# Side-chain substitutions in a minibinder for beta-hydroxyacyl-ACP dehydratase

The target is beta-hydroxyacyl-ACP dehydratase from an unclassified Candidatus Omnitrophota organism.

Target sequence: MAAFCFIDGVLELKKNESVTAFYALKGTEEFLEDHFKGFPIMPGVLVFEALKQAAVLLLADLEAKGRAFRLVEADDLKFGRFVKPENRLNIFARLLKKEGSRYFFEGRVDLAAETVRKALTAHFTLEGV

Starting binder sequence: QVNYEKIDFKEDYKVQAAIPGKPQSIKIVIEPDGYKVEVKGKSNLKAARRLAELMAKFYKAQQ

The two are predicted to dock like this:
């Protein structure tokens, strides 16, 4: 069984506020193969999924163990640099507000390097199910 | 578990390659039977709608 977890570790978690996690691409991920003639990149949808997973980690720290969350809205989504097999991702999500079972986030994914490059920024809403 | 079989990788690449220099703001609302999308600002409307479609299909497939 190969479940894709895009969180290798948590660099910082501020309860009820924010999380910073990381994901170091291994270079062997199935989604890197066969796509662009020796030009492998991580799909943008998966870069966003890594951000969602980080946000879920923050919510799991706040909510009852085992509660599930689903994406109901993504807003102000912007892409930057392509994510390549040698890249490492720094993944940041900040909880802006909670309304009922909905949690509103801002977030970003950066390429970790000497000079930080943005891969993605977004606002999004998760809903507890 | 992430089901990435629903990702159209060529379309994903094209949408990502529509940067830089053009601000794009999209809003995707995922509903039980579909999704709604809104494109704001000076954006490549076609590319932004393609991204919204990709994301909506991906996340609906995870449910």
């Amino acid at each position: 069984m190969a479940a894709f977890c895009f969180i290798d570790g948590v660099l910082e978690l501020k309860k009820n506020e924010s999380v910073t996690a990381f994901y170091a691409l291994k270079g062997t991920e199935e989604f890197l193969e066969d796509h662009f003639k020796g030009f492998p990149i991580m799909p943008g949808v998966l870069v966003f999924e890594a951000l969602k997973q980080a946000a879920v980690l923050l919510l799991a720290d706040l909510e009852a163990k085992g509660r599930a969350f689903r994406l109901v809205e993504a807003d102000d989504l912007k892409f930057g640099r392509f994510v390549k097999p040698e890249n490492r991702l720094n993944i940041f999500a900040r909880l802006l507000k909670k309304e009922g079972s909905r949690y509103f986030f801002e977030g970003r994914v950066d390429l970790a390097a000497e000079t930080v490059r943005k891969a993605l920024t977004a606002h999004f809403t998760l809903e507890g199910v | 578990q992430v089901n990435y079989e629903k990702i159209d990788f060529k379309e994903d690449y094209k949408v990502q390659a529509a940067i830089p220099g053009k601000p794009q703001s999209i809003k995707i609302v995922i509903e039980p039977d579909g999704y709604k999308v809104e494109v704001k600002g000076k954006s490549n409307l076609k590319a932004a709608r393609r991204l919204a479609e990709l994301m909506a299909k991906f996340y609906k497939a995870q449910q």

Every structure and outcome here is a computed prediction, with nothing measured in a lab.

## Phe9 to Leu, Ile28 to Arg, Phe58 to Trp

What happens when both binder helices and its first strand change together?

Result: Predicted binding is far weaker. Originally, Phe9 rests against target Phe31, His35 and Pro43, Ile28 pairs with the backbone of target Ala74, and Phe58 meets target Val45 and Leu46. The variant cannot be placed reliably, leaving its contacts unknown.

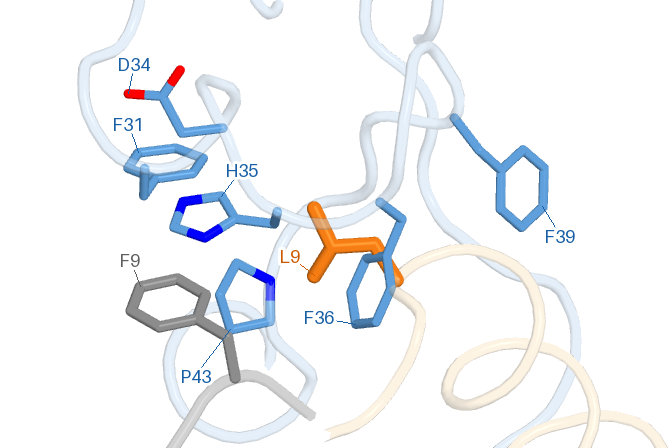
Phe9 to Leu on the earlier pose near target Phe31 and Pro43, with the old side chain gray, the new one orange and target residues blue. Each close-up shows one of several predicted models, with close polar atoms joined by dashes; a bond that most other predictions lack is treated as absent in the text.

## Ile28 to Arg

What does the strand substitution do alone?

Result: Predicted binding is again far weaker, with no dependable pose. Arginine alone is enough to do this, perhaps because its long, charged side chain disrupts the strand pairing at target Ala74.

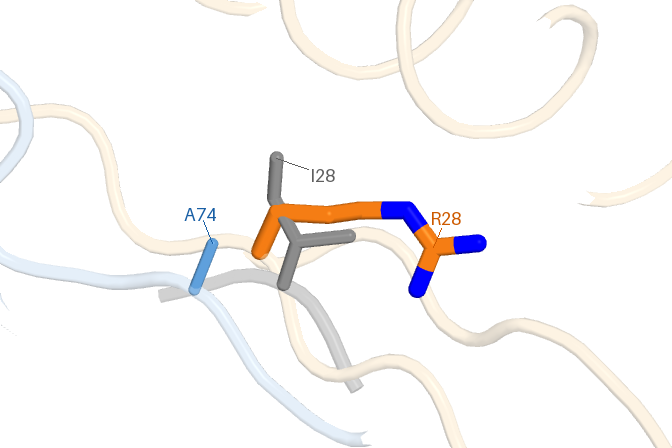
Ile28 to Arg beside target Ala74.

## Gln16 to Val, Ile30 to Tyr, Met55 to Ser

How do smaller helix residues combine with a ring on the strand?

Result: They weaken predicted binding. The pose shifts, and Val16 lacks glutamine's hydrogen bond to target Met42. Tyr30 trades backbone pairing with target Val72 for a bond to Leu71, while Ser55 loses methionine's packing against target Phe48 and Leu77. Any of these could contribute.

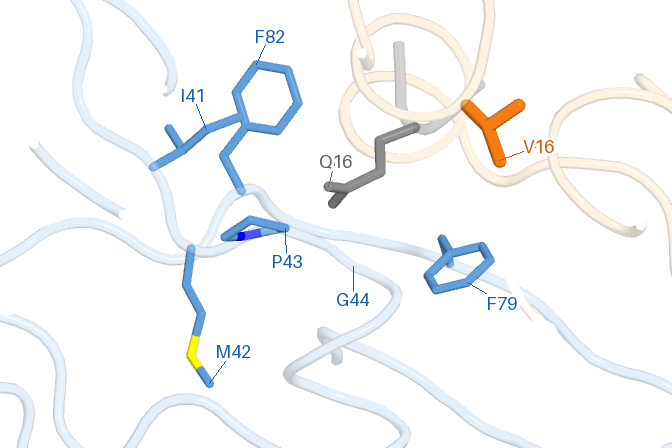
Gln16 to Val near target Met42, Phe79 and Phe82.

## Gln24 to Val

Does valine suit this position on the binder's first strand?

Result: Predicted binding is far stronger, and this variant becomes the baseline. Contacts explain little, since both residues only graze target Leu77 and Lys78, although binder Met55 now reaches target Phe79. Valine favors strand conformations, so it may steady the binding edge.

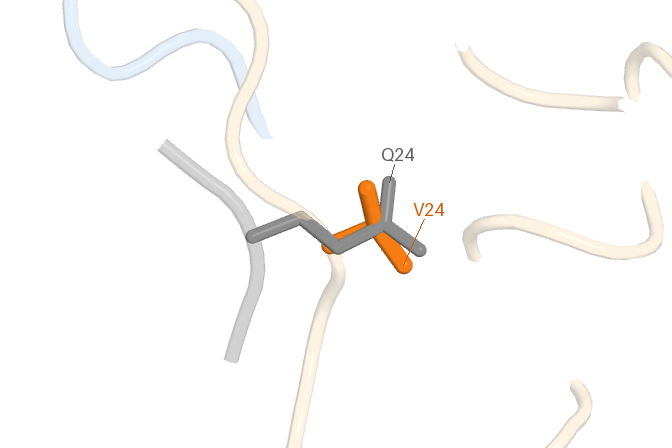
Gln24 to Val, with no target residue close enough to draw.

## Pro23 to Asp

What about a negative charge in the adjoining loop?

Result: Predicted binding is about the same, and the baseline stays. Neither residue holds a lasting contact with the target, which may explain the tolerance.

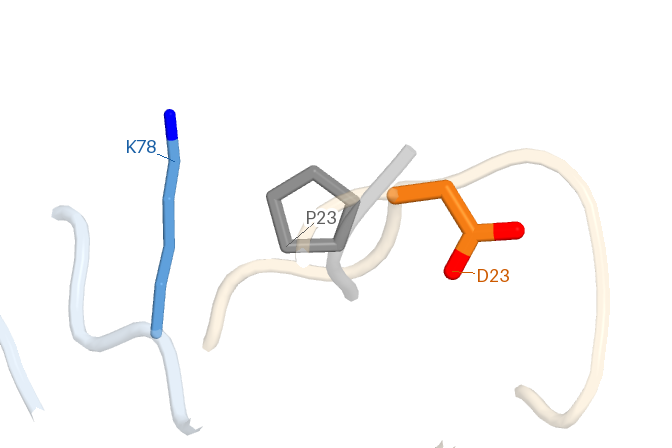
Pro23 to Asp near target Lys78.

## Gln16 to Leu

How does a nonpolar replacement fare on the first helix?

Result: There is little change in predicted binding. Baseline Gln16 only brushes target Phe79, whereas leucine settles against both Phe79 and Phe82. Meanwhile, binder Tyr13 loses touch with target Ile41, possibly cancelling the gain. The baseline keeps glutamine.

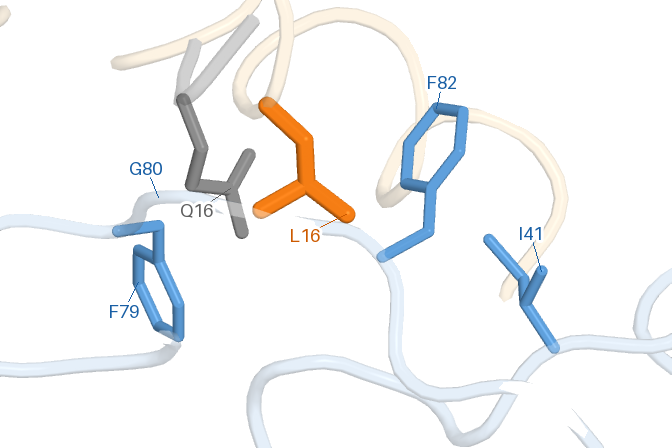
Gln16 to Leu near target Phe79 and Phe82.

## Lys6 to Arg, Lys10 to Tyr, Gln63 to Phe

Do larger side chains in a loop, the first helix and the tail matter?

Result: Predicted binding holds level, so none is kept. Position 6 stays free of the target, and Tyr10 adds packing against target Phe36. Phe63 still meets target Arg70 but cannot make glutamine's hydrogen bond to target Leu71.

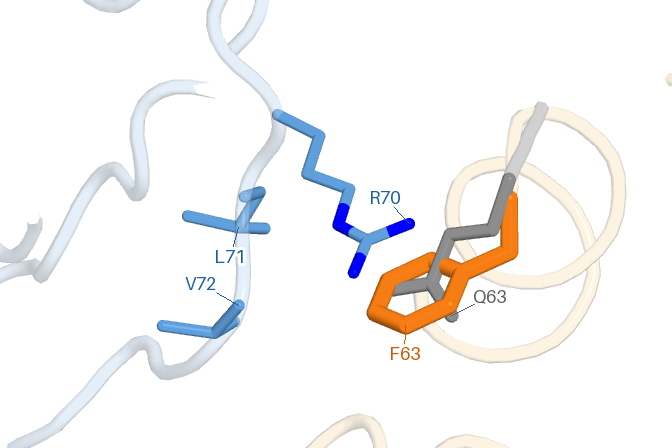
Gln63 to Phe near target Arg70, Leu71 and Val72.

## Asp12 to Thr, Tyr13 to Trp, Ser25 to Asp

What if a negative charge moves from helix to strand while a ring grows?

Result: The variant has weaker predicted binding. Thr12 loses the hydrogen bond to target Gly44. Asp25 forms a salt bridge with target Lys78, but replaces serine's bond to target Asp76 with a likely repulsion. Trp13 adds contacts with target Phe36 and Phe39, apparently without compensating.

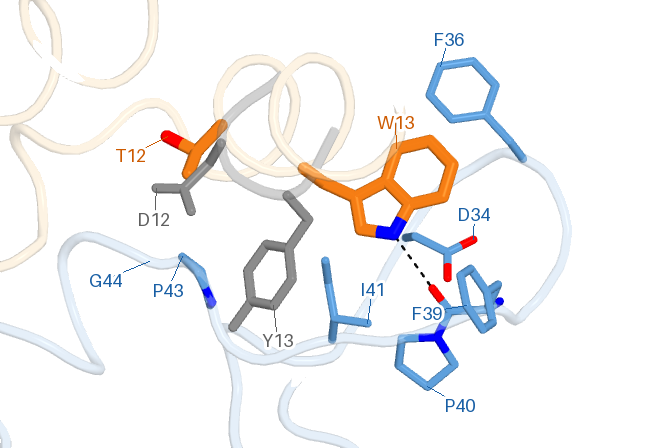
Tyr13 to Trp and Asp12 to Thr on the new pose, near target Phe36, Phe39 and Gly44.

## Lys10 to Ile, Ile26 to Lys, Gln63 to Arg

How does positive charge fare on the strand and tail instead of the helix?

Result: Predicted binding becomes far weaker. Lys26 keeps its backbone bond to target Asp76 but loses both bonding and packing with target Leu77. Arg63 sits near the like charge of target Arg70, while position 10 still just skims target Phe36. Either new charge could be responsible.

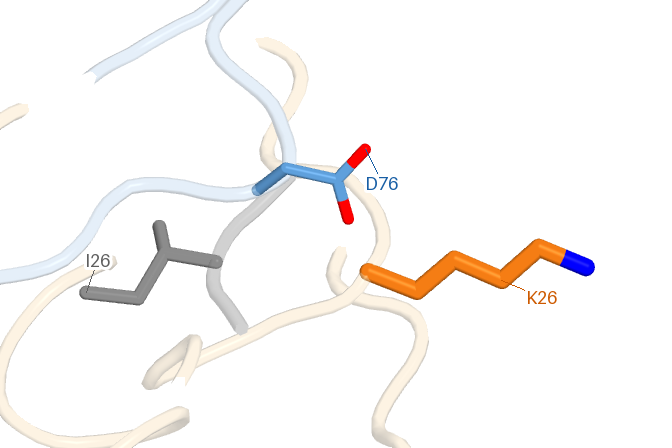
Ile26 to Lys on the new pose, beside target Asp76.

## Phe9 to Leu

What does this first-helix substitution do by itself?

Result: It leaves predicted binding essentially unchanged. Leucine preserves the contact with target Pro43 and also meets target Phe31, suggesting that a ring is optional here. The baseline retains phenylalanine.

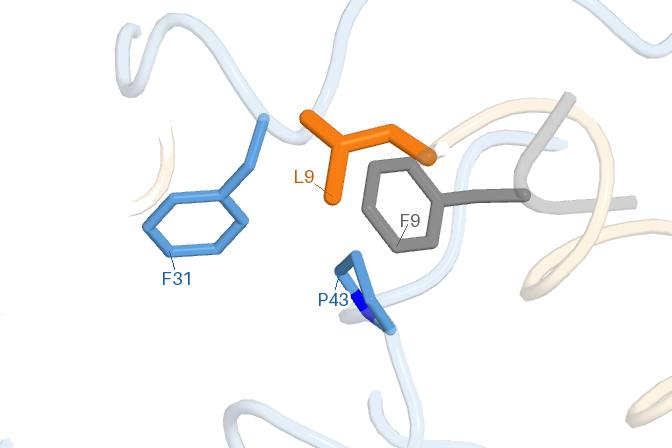
Phe9 to Leu on the new pose, near target Phe31 and Pro43.

## Val2 to Arg, Asp12 to Ile, Ile30 to Val

What follows from changing the opening loop, helix and strand at once?

Result: Predicted binding stays similar, and the baseline stands. Arg2 has no stable partner, and Val30 keeps its backbone bond to target Val72 without the packing. Ile12 gives up contacts with target Pro43 and Gly44, so those seem dispensable in this setting.

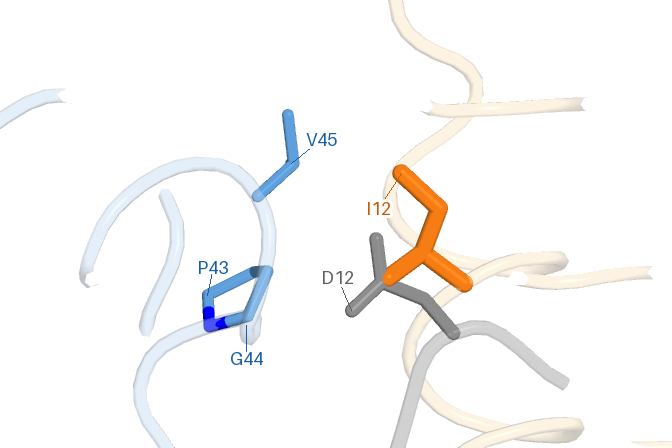
Asp12 to Ile on the new pose, near target Pro43, Gly44 and Val45.

## Lys27 to Asn, Ile30 to Val, Tyr59 to Phe

Does trimming side chains on the strand and second helix make a difference?

Result: No clear change in predicted binding follows, and nothing is kept. Asn27 swaps a salt bridge with target Glu73 for a hydrogen bond to target Asp76, and Val30 still pairs with target Val72. Phe59 stays packed but loses its bond to target Glu49. Binder Gln62 gains one there, perhaps compensating.

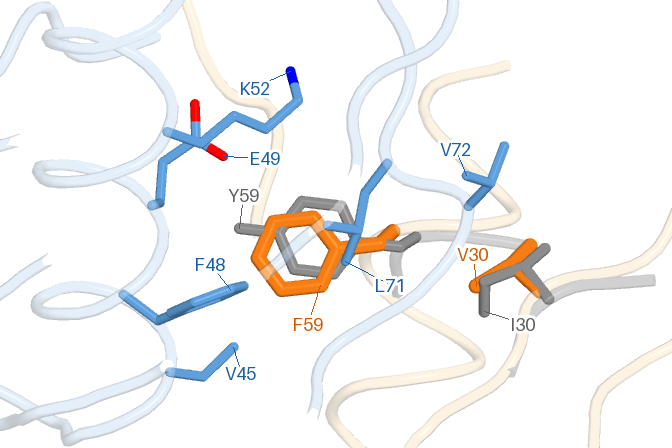
Tyr59 to Phe and Ile30 to Val near target Phe48, Glu49 and Val72.

## Tyr13 to Ile, Ile30 to Trp, Gln63 to Asp

What if the helix loses a ring, the strand gains one and the tail turns acidic?

Result: Predicted binding is stronger, and all three enter the baseline. In a shifted pose, Ile13 touches target Phe36 as well as Ile41. Trp30 leaves target Val72 to take over the contacts with target Arg70 and Leu71 that position 63 gives up. The credit cannot be divided from this variant alone.

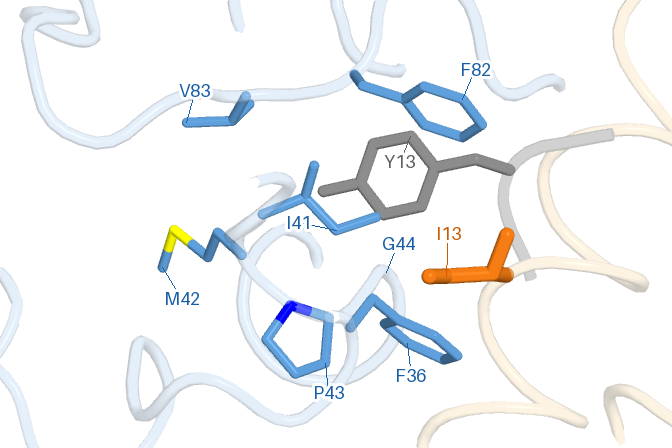
Tyr13 to Ile near target Phe36, Ile41 and Pro43.

## Trp30 to Ile

What does restoring the strand's isoleucine do?

Result: It makes predicted binding weaker, so tryptophan stays. The pose moves, and Ile30 regains backbone pairing with target Val72 but loses target Arg70 and Leu71. The broad ring may cover this patch better in the current design.

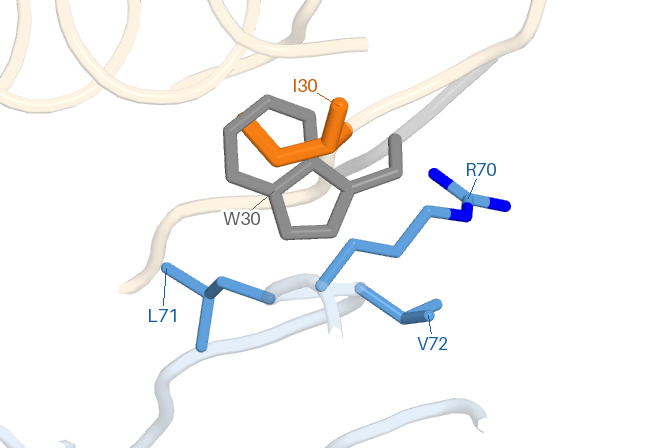
Trp30 to Ile on the new pose, near target Arg70, Leu71 and Val72.

## Ile13 to Tyr, Pro20 to Val, Trp30 to Ile

How do two reversions combine with a loop substitution?

Result: Predicted binding roughly matches the baseline, which is retained. Ile30 again pairs with target Val72, and Tyr13 bonds to the backbone of target Phe39. Where proline hardly reached the target, Val20 lies against target Arg81 and Phe82. Tyr13, Val20 or both appear to offset the loss of tryptophan.

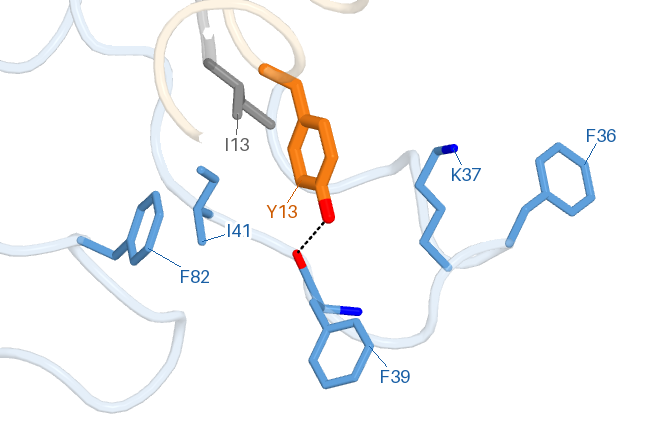
Ile13 to Tyr near target Phe36, Phe39 and Ile41.

## Val2 to Tyr, Phe9 to Ser, Leu51 to Asp

What about a ring in the opening loop and a polar residue on each helix?

Result: Far weaker binding is predicted, with no trustworthy placement. In the baseline, Val2 touches target Cys5, Phe9 covers target Phe31, His35 and Pro43, and Leu51 meets target Leu77 and Phe79. Serine and aspartate probably suit these largely nonpolar surfaces poorly, though no substitution is isolated.

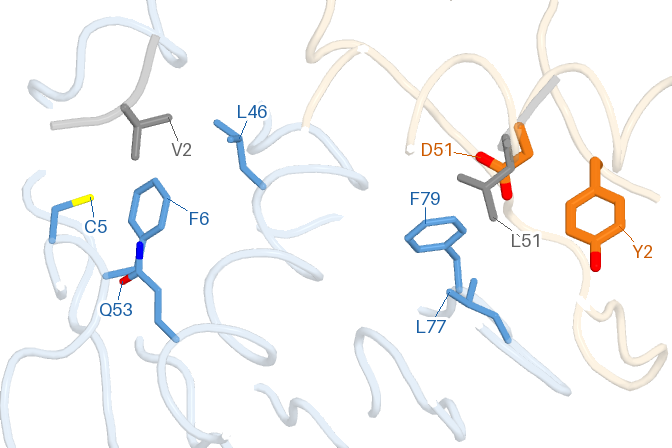
Val2 to Tyr and Leu51 to Asp on the earlier pose, near target Cys5, Leu77 and Phe79.

## Asn3 to Ser, Gln16 to Leu, Pro20 to Val

How does leucine on the first helix fare alongside two loop substitutions?

Result: The combination strengthens predicted binding and becomes the baseline. The pose shifts, and Leu16 loses glutamine's bond to target Met42 but stays against target Gly44 and Phe79. Val20 gains packing with target Arg81 and Phe82, while Ser3 only grazes target Ala2. Broader nonpolar coverage may help, although Leu16 alone was neutral on an earlier baseline.

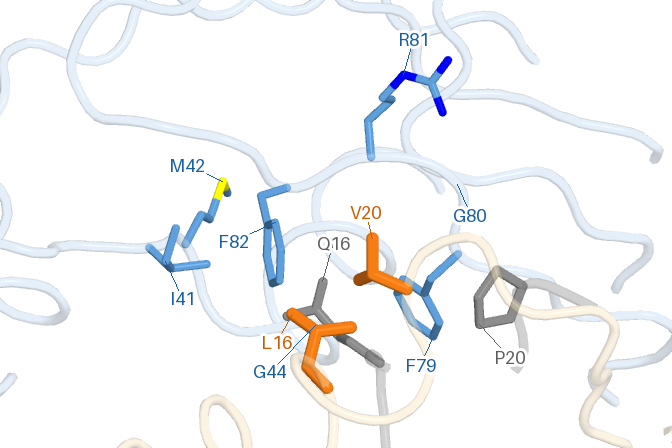
Gln16 to Leu and Pro20 to Val near target Phe79, Arg81 and Phe82.

## What this target wants from a binder

That last variant is the best overall, with far stronger predicted binding than the start. It carries Ser3, Ile13, Leu16, Val20, Val24, Trp30 and Asp63.

Final binder sequence: QVSYEKIDFKEDIKVLAAIVGKPVSIKIVWEPDGYKVEVKGKSNLKAARRLAELMAKFYKAQD

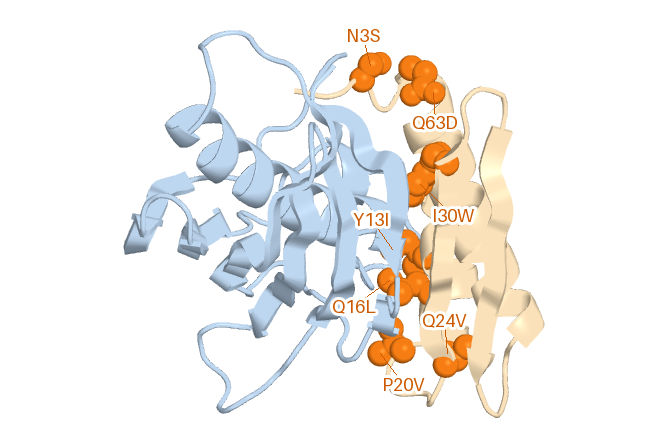
The final complex, with the target pale blue, the binder pale orange and side chains that differ from the start as orange spheres.

The predictions favor a binder strand whose positions 26, 28 and 30 pair with the target backbone between Val72 and Leu77. Isoleucine suits 26 and 28. Single substitutions support tryptophan at 30 and especially valine at 24, despite its minimal contact.

They also favor nonpolar side chains at binder positions 9 and 13 around target Pro43, and at 16 and 20 near target Phe79 and Phe82. On the second helix, Leu51, Met55, Phe58 and Tyr59 cover a patch including target Val45, Phe48, Leu77 and Phe79. The polar bonds of binder Asp12, Lys27 and Tyr59 look more negotiable.

The predictions argue most directly against arginine at binder position 28. With less certainty, because the substitutions come in groups, they disfavor lysine at 26, polar replacements at 9, 51 and 55, and like charges beside target Asp76 or Arg70.